Swapping residues in a minibinder against a bacterial pyrophosphokinase

The target was 2-amino-4-hydroxy-6-hydroxymethyldihydropteridine pyrophosphokinase from Pseudomonadota.

Target sequence: MPQILLSLGSNIEPERNLRLAVRALREQFGQLSLSPVYRTPAVGFDGPSFLNLVAACQSGQSAAAIGKRLKALEDELGRSRGGAKFSSRSIDIDLLTYGDLCAGQGGPNIPRDEILRYAFVLKPLADLVGGQRHPCLKKTYAELWQAFGVTQEPSPVSFDWTGL

Starting binder sequence: MDELKRAARGVRAWQIRYAALILIERIRDAGDDRAGLRRAVRAIDAYLASAATLGRPTRKARELQRVLRRARADHVERLRR

Predicted complex (target, then binder):
Amino acid sequence: MPQILLSLGSNIEPERNLRLAVRALREQFGQLSLSPVYRTPAVGFDGPSFLNLVAACQSGQSAAAIGKRLKALEDELGRSRGGAKFSSRSIDIDLLTYGDLCAGQGGPNIPRDEILRYAFVLKPLADLVGGQRHPCLKKTYAELWQAFGVTQEPSPVSFDWTGL
Amino acid sequence: MDELKRAARGVRAWQIRYAALILIERIRDAGDDRAGLRRAVRAIDAYLASAATLGRPTRKARELQRVLRRARADHVERLRR
């Protein structure tokens, strides 16, 4: 079965919402390996920081089916929020990779371009599966991180997964 | 404002899109007096500086930044009158 890599992020009650998301993902996908959790400051203004991590699991579902399940999960976890405001997303869960799939132009966005673009994706990814290669490149995630070059790295934080 | 919203919605990374949507609301709420124009320019500058610390933008994030810089230039021009 293909390994899938997921990016999780939250800036609304992130300790609660990331725990809920991981529990739900384990119910949907079974065994789940987790990176350390990282903090990134809000962009452009004083606002709540994001907490981000990467998760790994195995799935026999298609990439499209996984995408639908992740969207449904985001909606379910956010359903108890009564806000009409655009900023009321409690959890963000993205499919980063699907096995060795390297989609071409015009295909699905897998591997996600953000892996190569943003430290809050690449750092936890490299921490969890640094020895694995990016599906479209001959470089490992650890090598990609070493070459990444940012002025501000995400900060690791303690995170309590007990009770899951 | 419609162009800014469309560009922001094209950004797929939620963490970046969320910040952009907040910025757009702040630009709209700043108003058209001189103090408001200055607040909008400062908000745009803070966003661009912060975004640069996270890595290199995706294609859609670069398009948003181009639109923001155009909006900034328009605000600065209005301040010179």

All structures and binding effects here were predicted from modelled interfaces, not measured.

The first trial swapped the binder's Gln15 to Glu and Leu54 to Pro. Gln15 had rested on the target's Phe50 and Phe120 and hydrogen-bonded to its Asn52. Leu54, in the third helix, had touched the target's Val43 and Phe120 and made a backbone hydrogen bond with Ala119. Against the target, this form was predicted to perform far worse than the starting design. No reliable pose emerged. Proline lacks a backbone NH and Glu brings charge beside aromatic rings, so either could have been responsible.

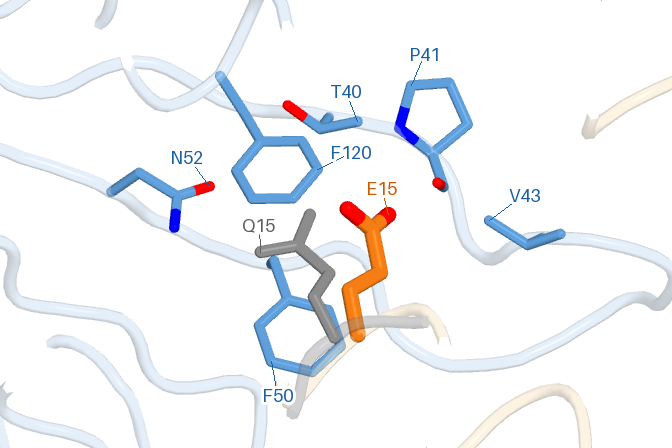
Gln15 to Glu near the target's Phe50, Asn52 and Phe120, overlaid on the earlier pose, with the old side chain gray, the new one orange and target residues blue. Dashes in these pictures mark polar contacts in a single prediction; some don't hold up in repeat predictions, and the text doesn't count them.

The second trial changed Ala13 to Tyr, Ile16 to Trp and Arg62 to Trp. Ala13 had touched the target's Glu114, Ile16 had lain against its Tyr118 and Phe120, and Arg62 had sat near its like-charged Arg117. According to the structural model, the swaps greatly decreased binding. The binder could not be placed with confidence, perhaps because the added rings crowded the interface.

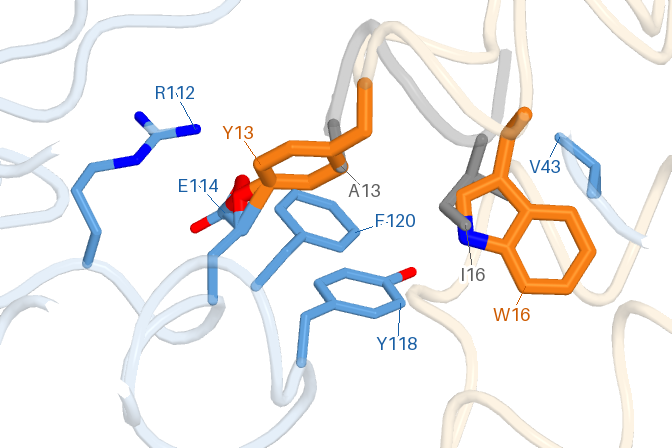
Ala13 to Tyr and Ile16 to Trp, with the target's Glu114, Tyr118 and Phe120.

Next came Tyr18 to Leu and Arg56 to Asp. Tyr18, in the second helix, had leaned on the target's Phe50. Arg56, in a loop, had shared a backbone hydrogen bond with the target's Arg117 despite their like charges. With these swaps, the binder was expected to bind far less avidly. Its pose was uncertain. Asp might have eased the repulsion, but any such benefit was possibly outweighed by losing the aromatic ring.

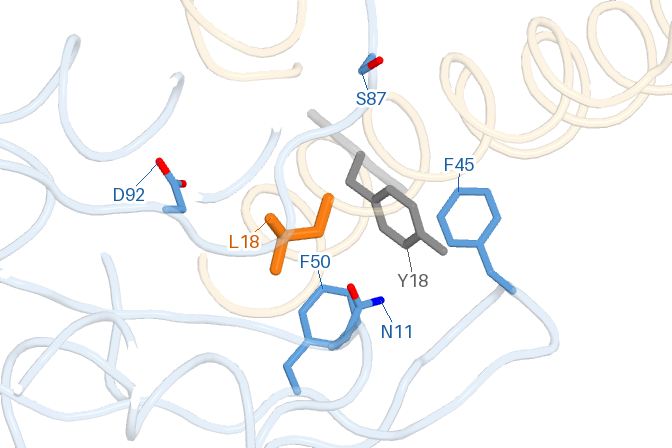
Tyr18 to Leu, with the target's Phe45 and Phe50.

The fourth trial paired Trp14 to Asp with Leu54 to Arg. Trp14 had spread across the target's Phe50, Arg89 and Asp92, while Leu54 had met its Val43 and Phe120. The computed verdict was sharply reduced binding. No dependable complex resulted. Both swaps put charge where hydrophobic side chains had been, and Asp14 may also have been repelled by the target's Asp92.

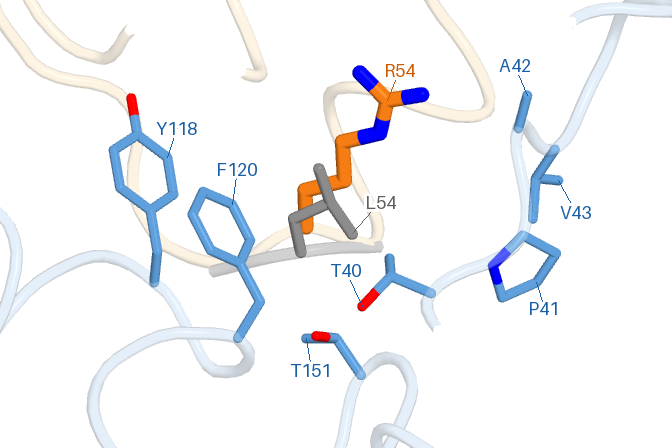
Leu54 to Arg, with the target's Val43, Tyr118 and Phe120.

The fifth trial made Arg12 to Lys, Leu54 to Lys and Thr58 to Gly. Arg12 had only grazed the target's Arg112 and Glu114, Leu54 had covered its Val43 and Phe120, and Thr58 had rested on its Arg117. With the best design so far as the baseline, the swaps lowered predicted affinity greatly. Lys12 formed a salt bridge with the target's Asp113, but Lys54 left Phe120 for Thr40 and Pro41, and Gly58 scarcely reached Arg117. The lost packing probably mattered more than the new charge pair.

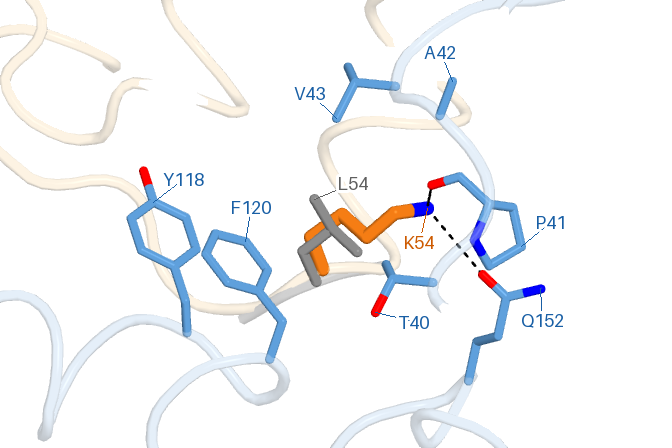
Leu54 to Lys, with the target's Thr40, Pro41, Val43 and Phe120.

The sixth trial swapped Arg12 to Tyr, Tyr18 to Thr and Thr53 to Leu. Tyr18 had packed against the target's Phe50, whereas Arg12 had merely brushed its Arg112 and Glu114, and Thr53 its residues 150 to 152. This form performed far worse in the model than the best design so far. Tyr12 gained a hydrogen bond to the target's Asp94, and Leu53 remained peripheral. Thr18 no longer reached Phe50, and the binder's Ile16 lost the target's Phe120, suggesting that weaker aromatic packing was the cost.

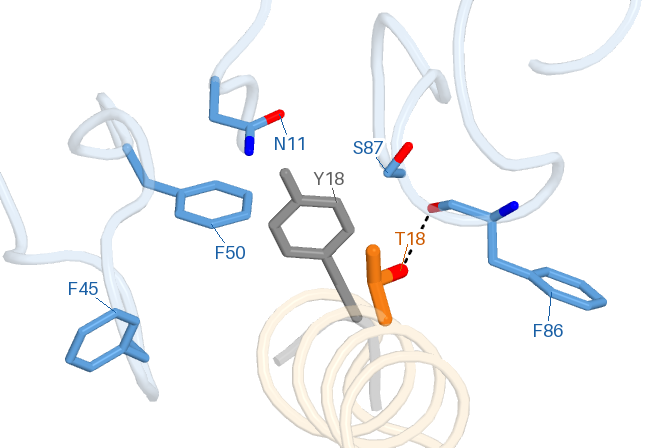
Tyr18 to Thr, with the target's Phe50, Phe86 and Ser87.

The seventh trial combined Arg12 to Lys, Trp14 to Leu and Leu21 to Lys. Arg12 had been at the fringe, Trp14 had covered the target's Phe50, Arg89 and Asp92, and Leu21 had touched its Phe86. The structural model indicated a large decrease in binding. Lys12 paired with the target's Asp94 and Lys21 still met Phe86, but Leu14 gave up Arg89. The binder's Ile16 and Ile22 also lost the target's Phe120 and Phe86, respectively, so the second helix may have been seated less well.

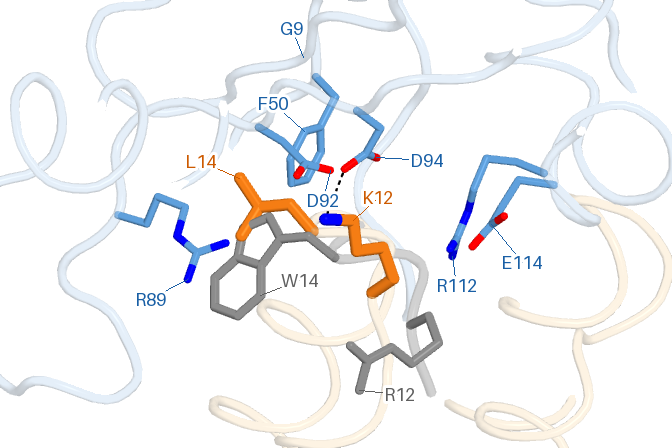
Trp14 to Leu and Arg12 to Lys, with the target's Phe50, Arg89, Asp92 and Asp94.

The eighth trial changed Arg12 to Ser, Ala51 to Pro and Ala61 to Ser. These had only skimmed the target, at Arg112 and Glu114, at Val43, and at Tyr118, respectively. The resulting binder was predicted to bind much less avidly. Yet Ser12 hydrogen-bonded to the target's Glu114 and Ser61 to its Tyr118, and like-charge contacts with its Arg117 disappeared. The contacts did not explain the result, though Pro51 may have strained the third helix.

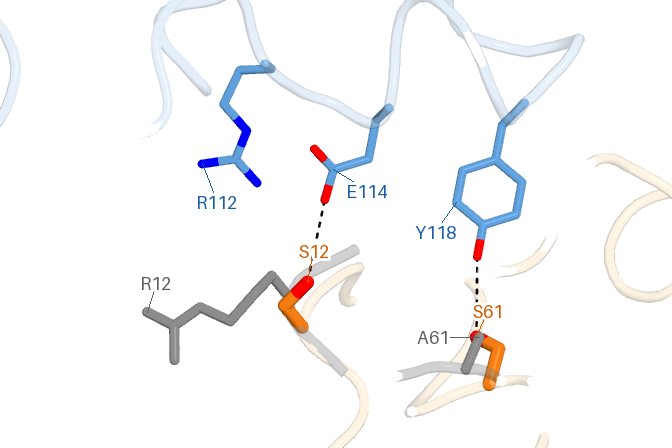
Arg12 to Ser and Ala61 to Ser, with the target's Arg112, Glu114 and Tyr118.

The ninth trial tried Ile16 to Phe and Leu54 to Tyr. Both old residues had touched the target's Phe120, with Ile16 also on Tyr118 and Leu54 on Val43. The predicted verdict was greatly reduced binding. Phe16 added the target's Val43, and Tyr54 reached its Thr40 and Pro41 but lost the backbone bond with Ala119. The larger rings may have touched more surface at the expense of a close fit.

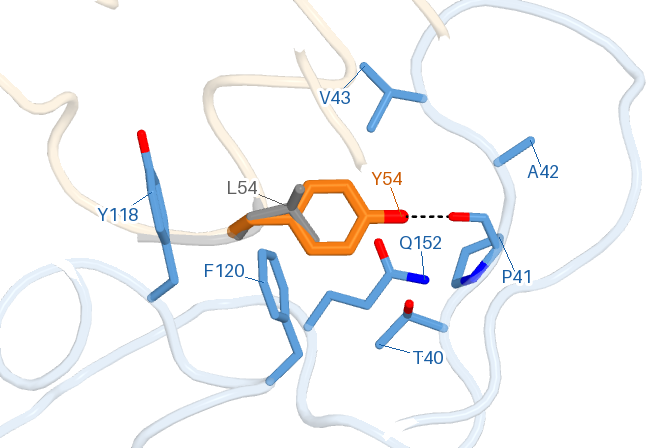
Leu54 to Tyr, with the target's Thr40, Pro41, Val43 and Phe120.

The tenth trial made Arg12 to Lys and Gln15 to Pro. Arg12 had hardly engaged the target, while Gln15 had bonded to its Asn52 and lain on Phe50 and Phe120. Relative to the best design so far, computed affinity fell, though less steeply than in earlier trials. Lys12 formed a salt bridge with the target's Asp94. Pro15 kept both rings but could not bond to Asn52, and the binder's Trp14 and Ile16 lost the target's Arg89 and Phe120, respectively. Those losses plausibly outweighed the salt bridge.

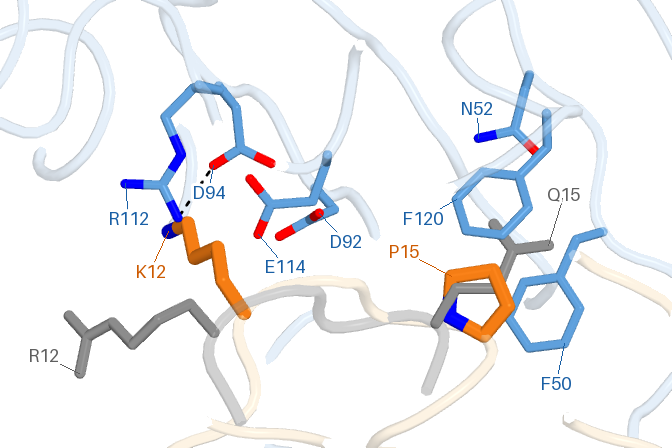
Gln15 to Pro and Arg12 to Lys, with the target's Phe50, Asn52, Asp94 and Phe120.

The eleventh trial swapped Ile16 to Arg and Leu21 to Phe. Ile16 had sat against the target's Tyr118 and Phe120, and Leu21 against its Phe86. This form was predicted to perform far worse than the best design so far. The model settled on no trustworthy pose. A long, charged Arg probably suited the aromatic patch poorly, although Phe21 could not be cleared of blame.

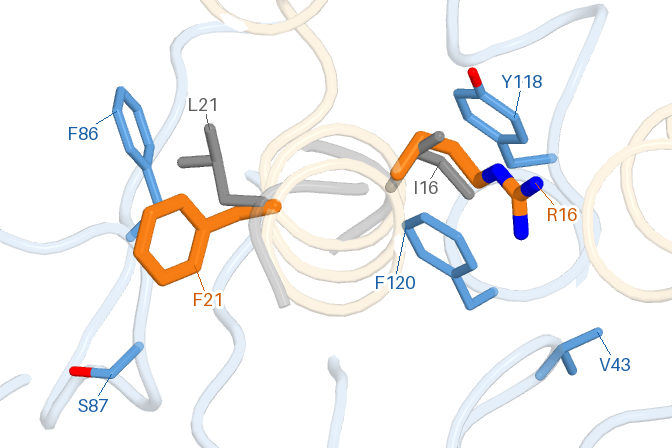
Ile16 to Arg and Leu21 to Phe, with the target's Phe86, Tyr118 and Phe120.

The twelfth trial changed Gln15 to Asn and Ile16 to Phe. These neighbours had together covered the target's Phe50, Tyr118 and Phe120, with Gln15 bonded to Asn52. According to the model, binding decreased greatly. Asn15 kept the same partners, and Phe16 gained the target's Val43 while the binder's Leu54 lost it. The contacts offered little explanation beyond possible crowding by Phe16.

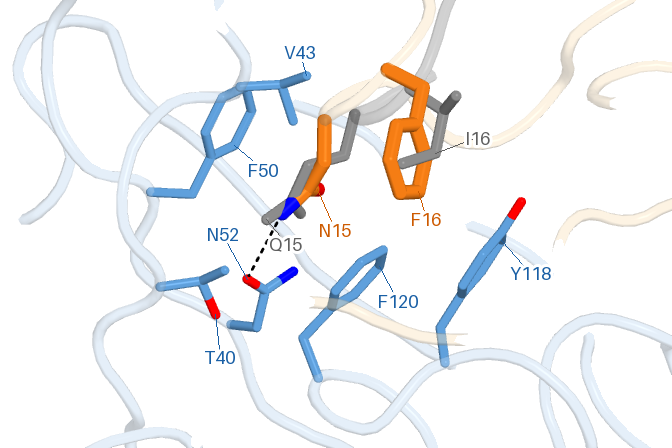
Gln15 to Asn and Ile16 to Phe, with the target's Val43, Phe50, Asn52 and Phe120.

The thirteenth trial made Thr53 to Ala, Leu54 to Arg and Pro57 to Asp. Thr53 had been marginal, Leu54 had met the target's Val43, Ala119 and Phe120, and the backbone of Pro57 had bonded to its Arg117. The binder was now expected to bind far less avidly. Ala53 made a backbone bond to the target's Thr151 and Asp57 bonded to its Tyr118, but Arg54 traded all of leucine's partners for Tyr118. The binder's Arg56 also lost its backbone bond with Arg117. This stretch had probably been pushed out of place.

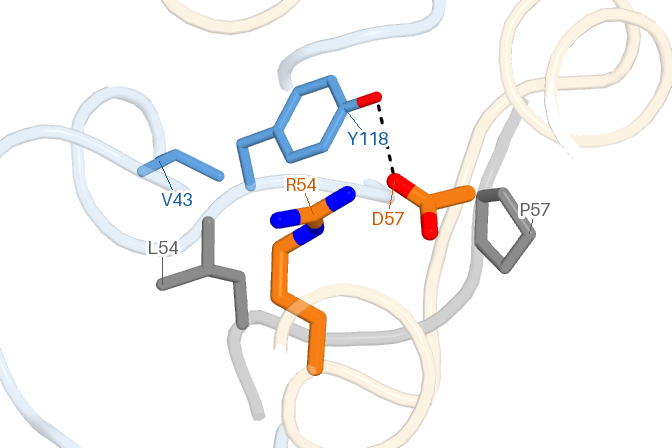
Leu54 to Arg and Pro57 to Asp beside the target's Val43 and Tyr118, with the old binder overlaid on the new pose.

The fourteenth trial swapped Ile22 to Lys, Arg26 to Ala and Leu54 to Val. Ile22 had touched the target's Phe45 and Phe86, Arg26 its Phe45, and Leu54 its Val43, Ala119 and Phe120. The computed verdict was improved binding, and this became the best design so far, with all three swaps carried forward. Lys22 kept only Phe45, and Ala26 made no lasting contact. Val54 retained leucine's partners and added the target's Tyr118, which the binder's Ala13 now also touched. A compact hydrophobic side chain may have allowed a closer fit, though the effect of Val54 was not isolated.

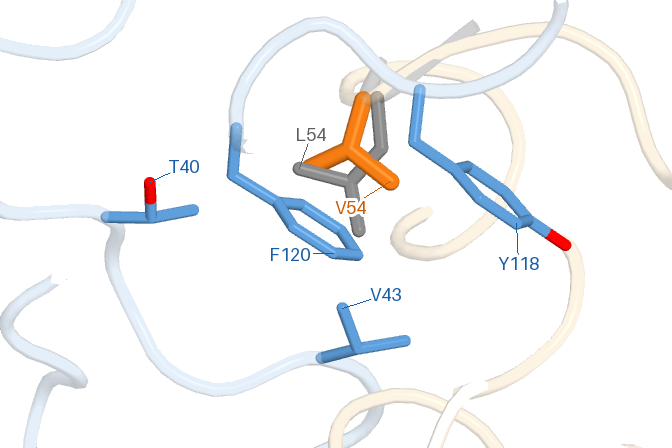
Leu54 to Val, with the target's Val43, Tyr118 and Phe120.

The fifteenth trial changed Thr53 to Lys, Val54 to Met and Thr58 to Ser. In the updated design, Thr53 had hydrogen-bonded to the target's Gln152, Val54 had packed on its Val43, Tyr118 and Phe120, and Thr58 on its Arg117 and Tyr118. With that design as the baseline, predicted affinity dropped steeply. Lys53 lost the hydrogen bond, and both Met54 and Ser58 lost Tyr118. The binder's Trp14 and Ile16 also came off the target's Phe50 and Phe120, respectively, which suggested a general loosening.

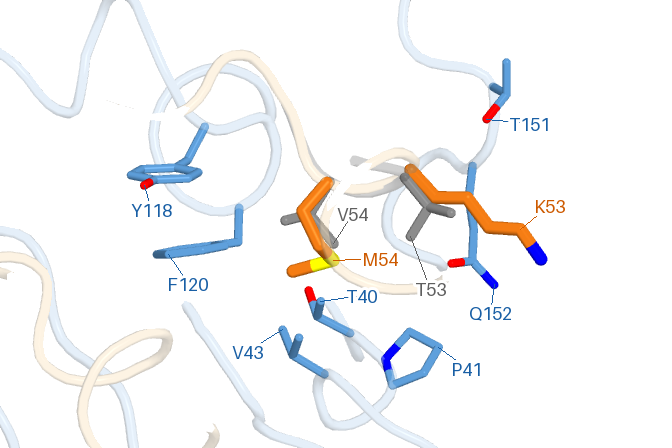
Val54 to Met and Thr53 to Lys, with the target's Thr40, Tyr118, Phe120 and Gln152.

The sixteenth trial paired Gln15 to Arg with Thr53 to Pro. Gln15 had bonded to the target's Asn52 beside Phe50 and Phe120, and Thr53 to its Gln152. This form performed far worse in the model than the best design so far. No convincing pose was found. Arg may have been too large for the site, and Pro may have distorted the third helix.

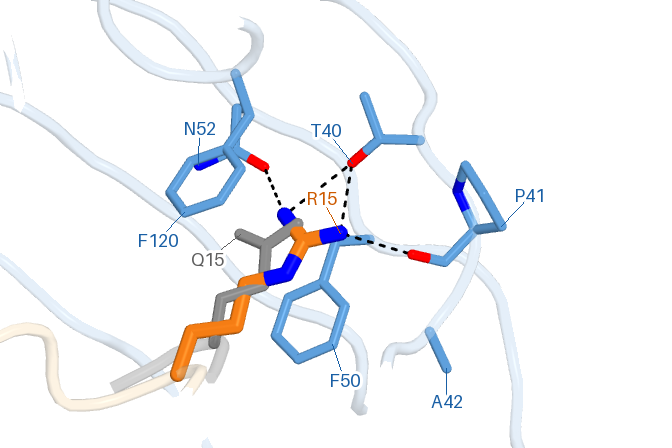
Gln15 to Arg, with the target's Phe50, Asn52 and Phe120.

The seventeenth trial made Ser50 to Asp and Pro57 to His. Ser50 had touched the target's Val43 and bonded to the backbone of Gly44, while Pro57 by now only grazed its Arg117 and Tyr118. According to the structural model, the swaps increased binding, and both were kept in the new best design so far. Asp50 preserved the bond and added packing on Gly44. His57 made a backbone bond with Arg117 and both packed against and bonded to Tyr118. The binder's Tyr18 gained the target's Phe45, although Val54 lost Val43. Firmer anchoring of both target loops was a likely reason, with neither swap tested alone.

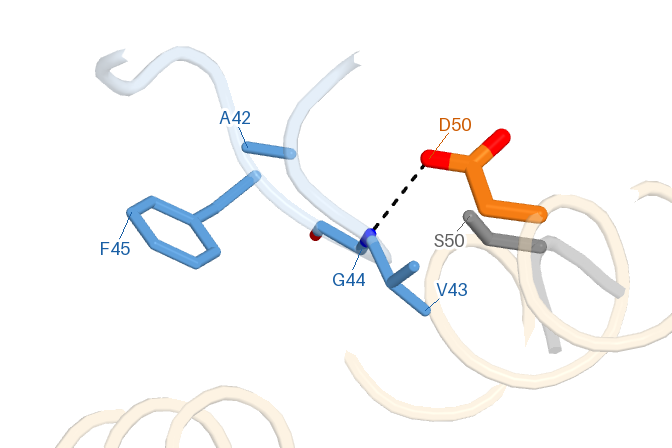
Ser50 to Asp, with the target's Val43, Gly44 and Phe45.

The eighteenth trial swapped Ile16 to Leu, Asp50 to Glu and His57 to Pro. Ile16 had rested on the target's Tyr118 and Phe120, Asp50 had held its Val43 and Gly44, and His57 its Arg117 and Tyr118. With these swaps, the binder was predicted to bind far less avidly. Its placement became uncertain. Pro57 had been tolerated earlier, so the altered branching of Leu16 or the extra length of Glu50 may have contributed.

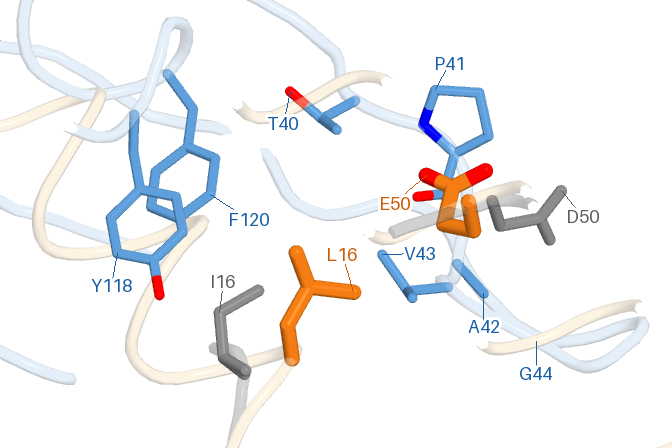
Asp50 to Glu and Ile16 to Leu, overlaid on the earlier pose, with the target's Val43, Gly44, Tyr118 and Phe120.

The best design overall came from the seventeenth trial and carried Ile22 to Lys, Arg26 to Ala, Ser50 to Asp, Leu54 to Val and Pro57 to His. It was predicted to bind far better than the starting design, with a confidently modelled interface.

Final binder sequence: MDELKRAARGVRAWQIRYAALKLIEAIRDAGDDRAGLRRAVRAIDAYLADAATVGRHTRKARELQRVLRRARADHVERLRR

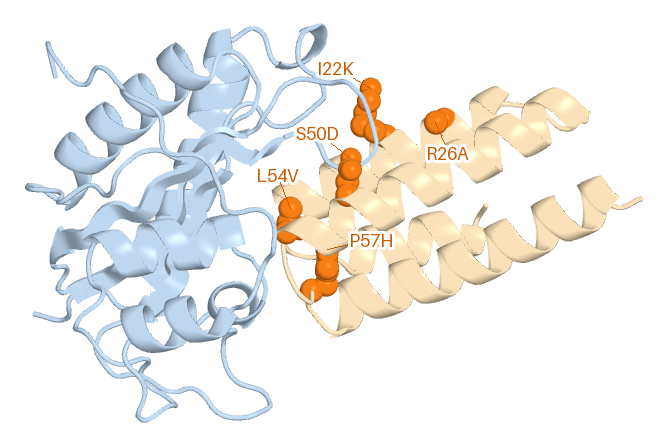
The final complex, with the target pale blue, the binder pale orange and the side chains that differ from the start as orange spheres.

The predictions favored a binder whose second helix fitted closely over the target's Phe50, Tyr118 and Phe120. That meant large aromatics at binder positions 14 and 18, a neutral Gln15 bonded to the target's Asn52, and a branched, hydrophobic Ile16. Beyond that helix, they favored a short polar residue at 50 for the target's Gly44 backbone, a compact hydrophobic one at 54 against its Tyr118 and Phe120, and His57 beside its Arg117 and Tyr118, with backbone bonds to Ala119 and Arg117 intact.

They disfavored designs with charged or bulky residues at binder positions 16 and 54, smaller ones at 14 and 18, or new prolines in the helices, and extra polar contacts at position 12 never rescued a design. Every trial changed several residues at once, so these preferences remained inferences from combinations.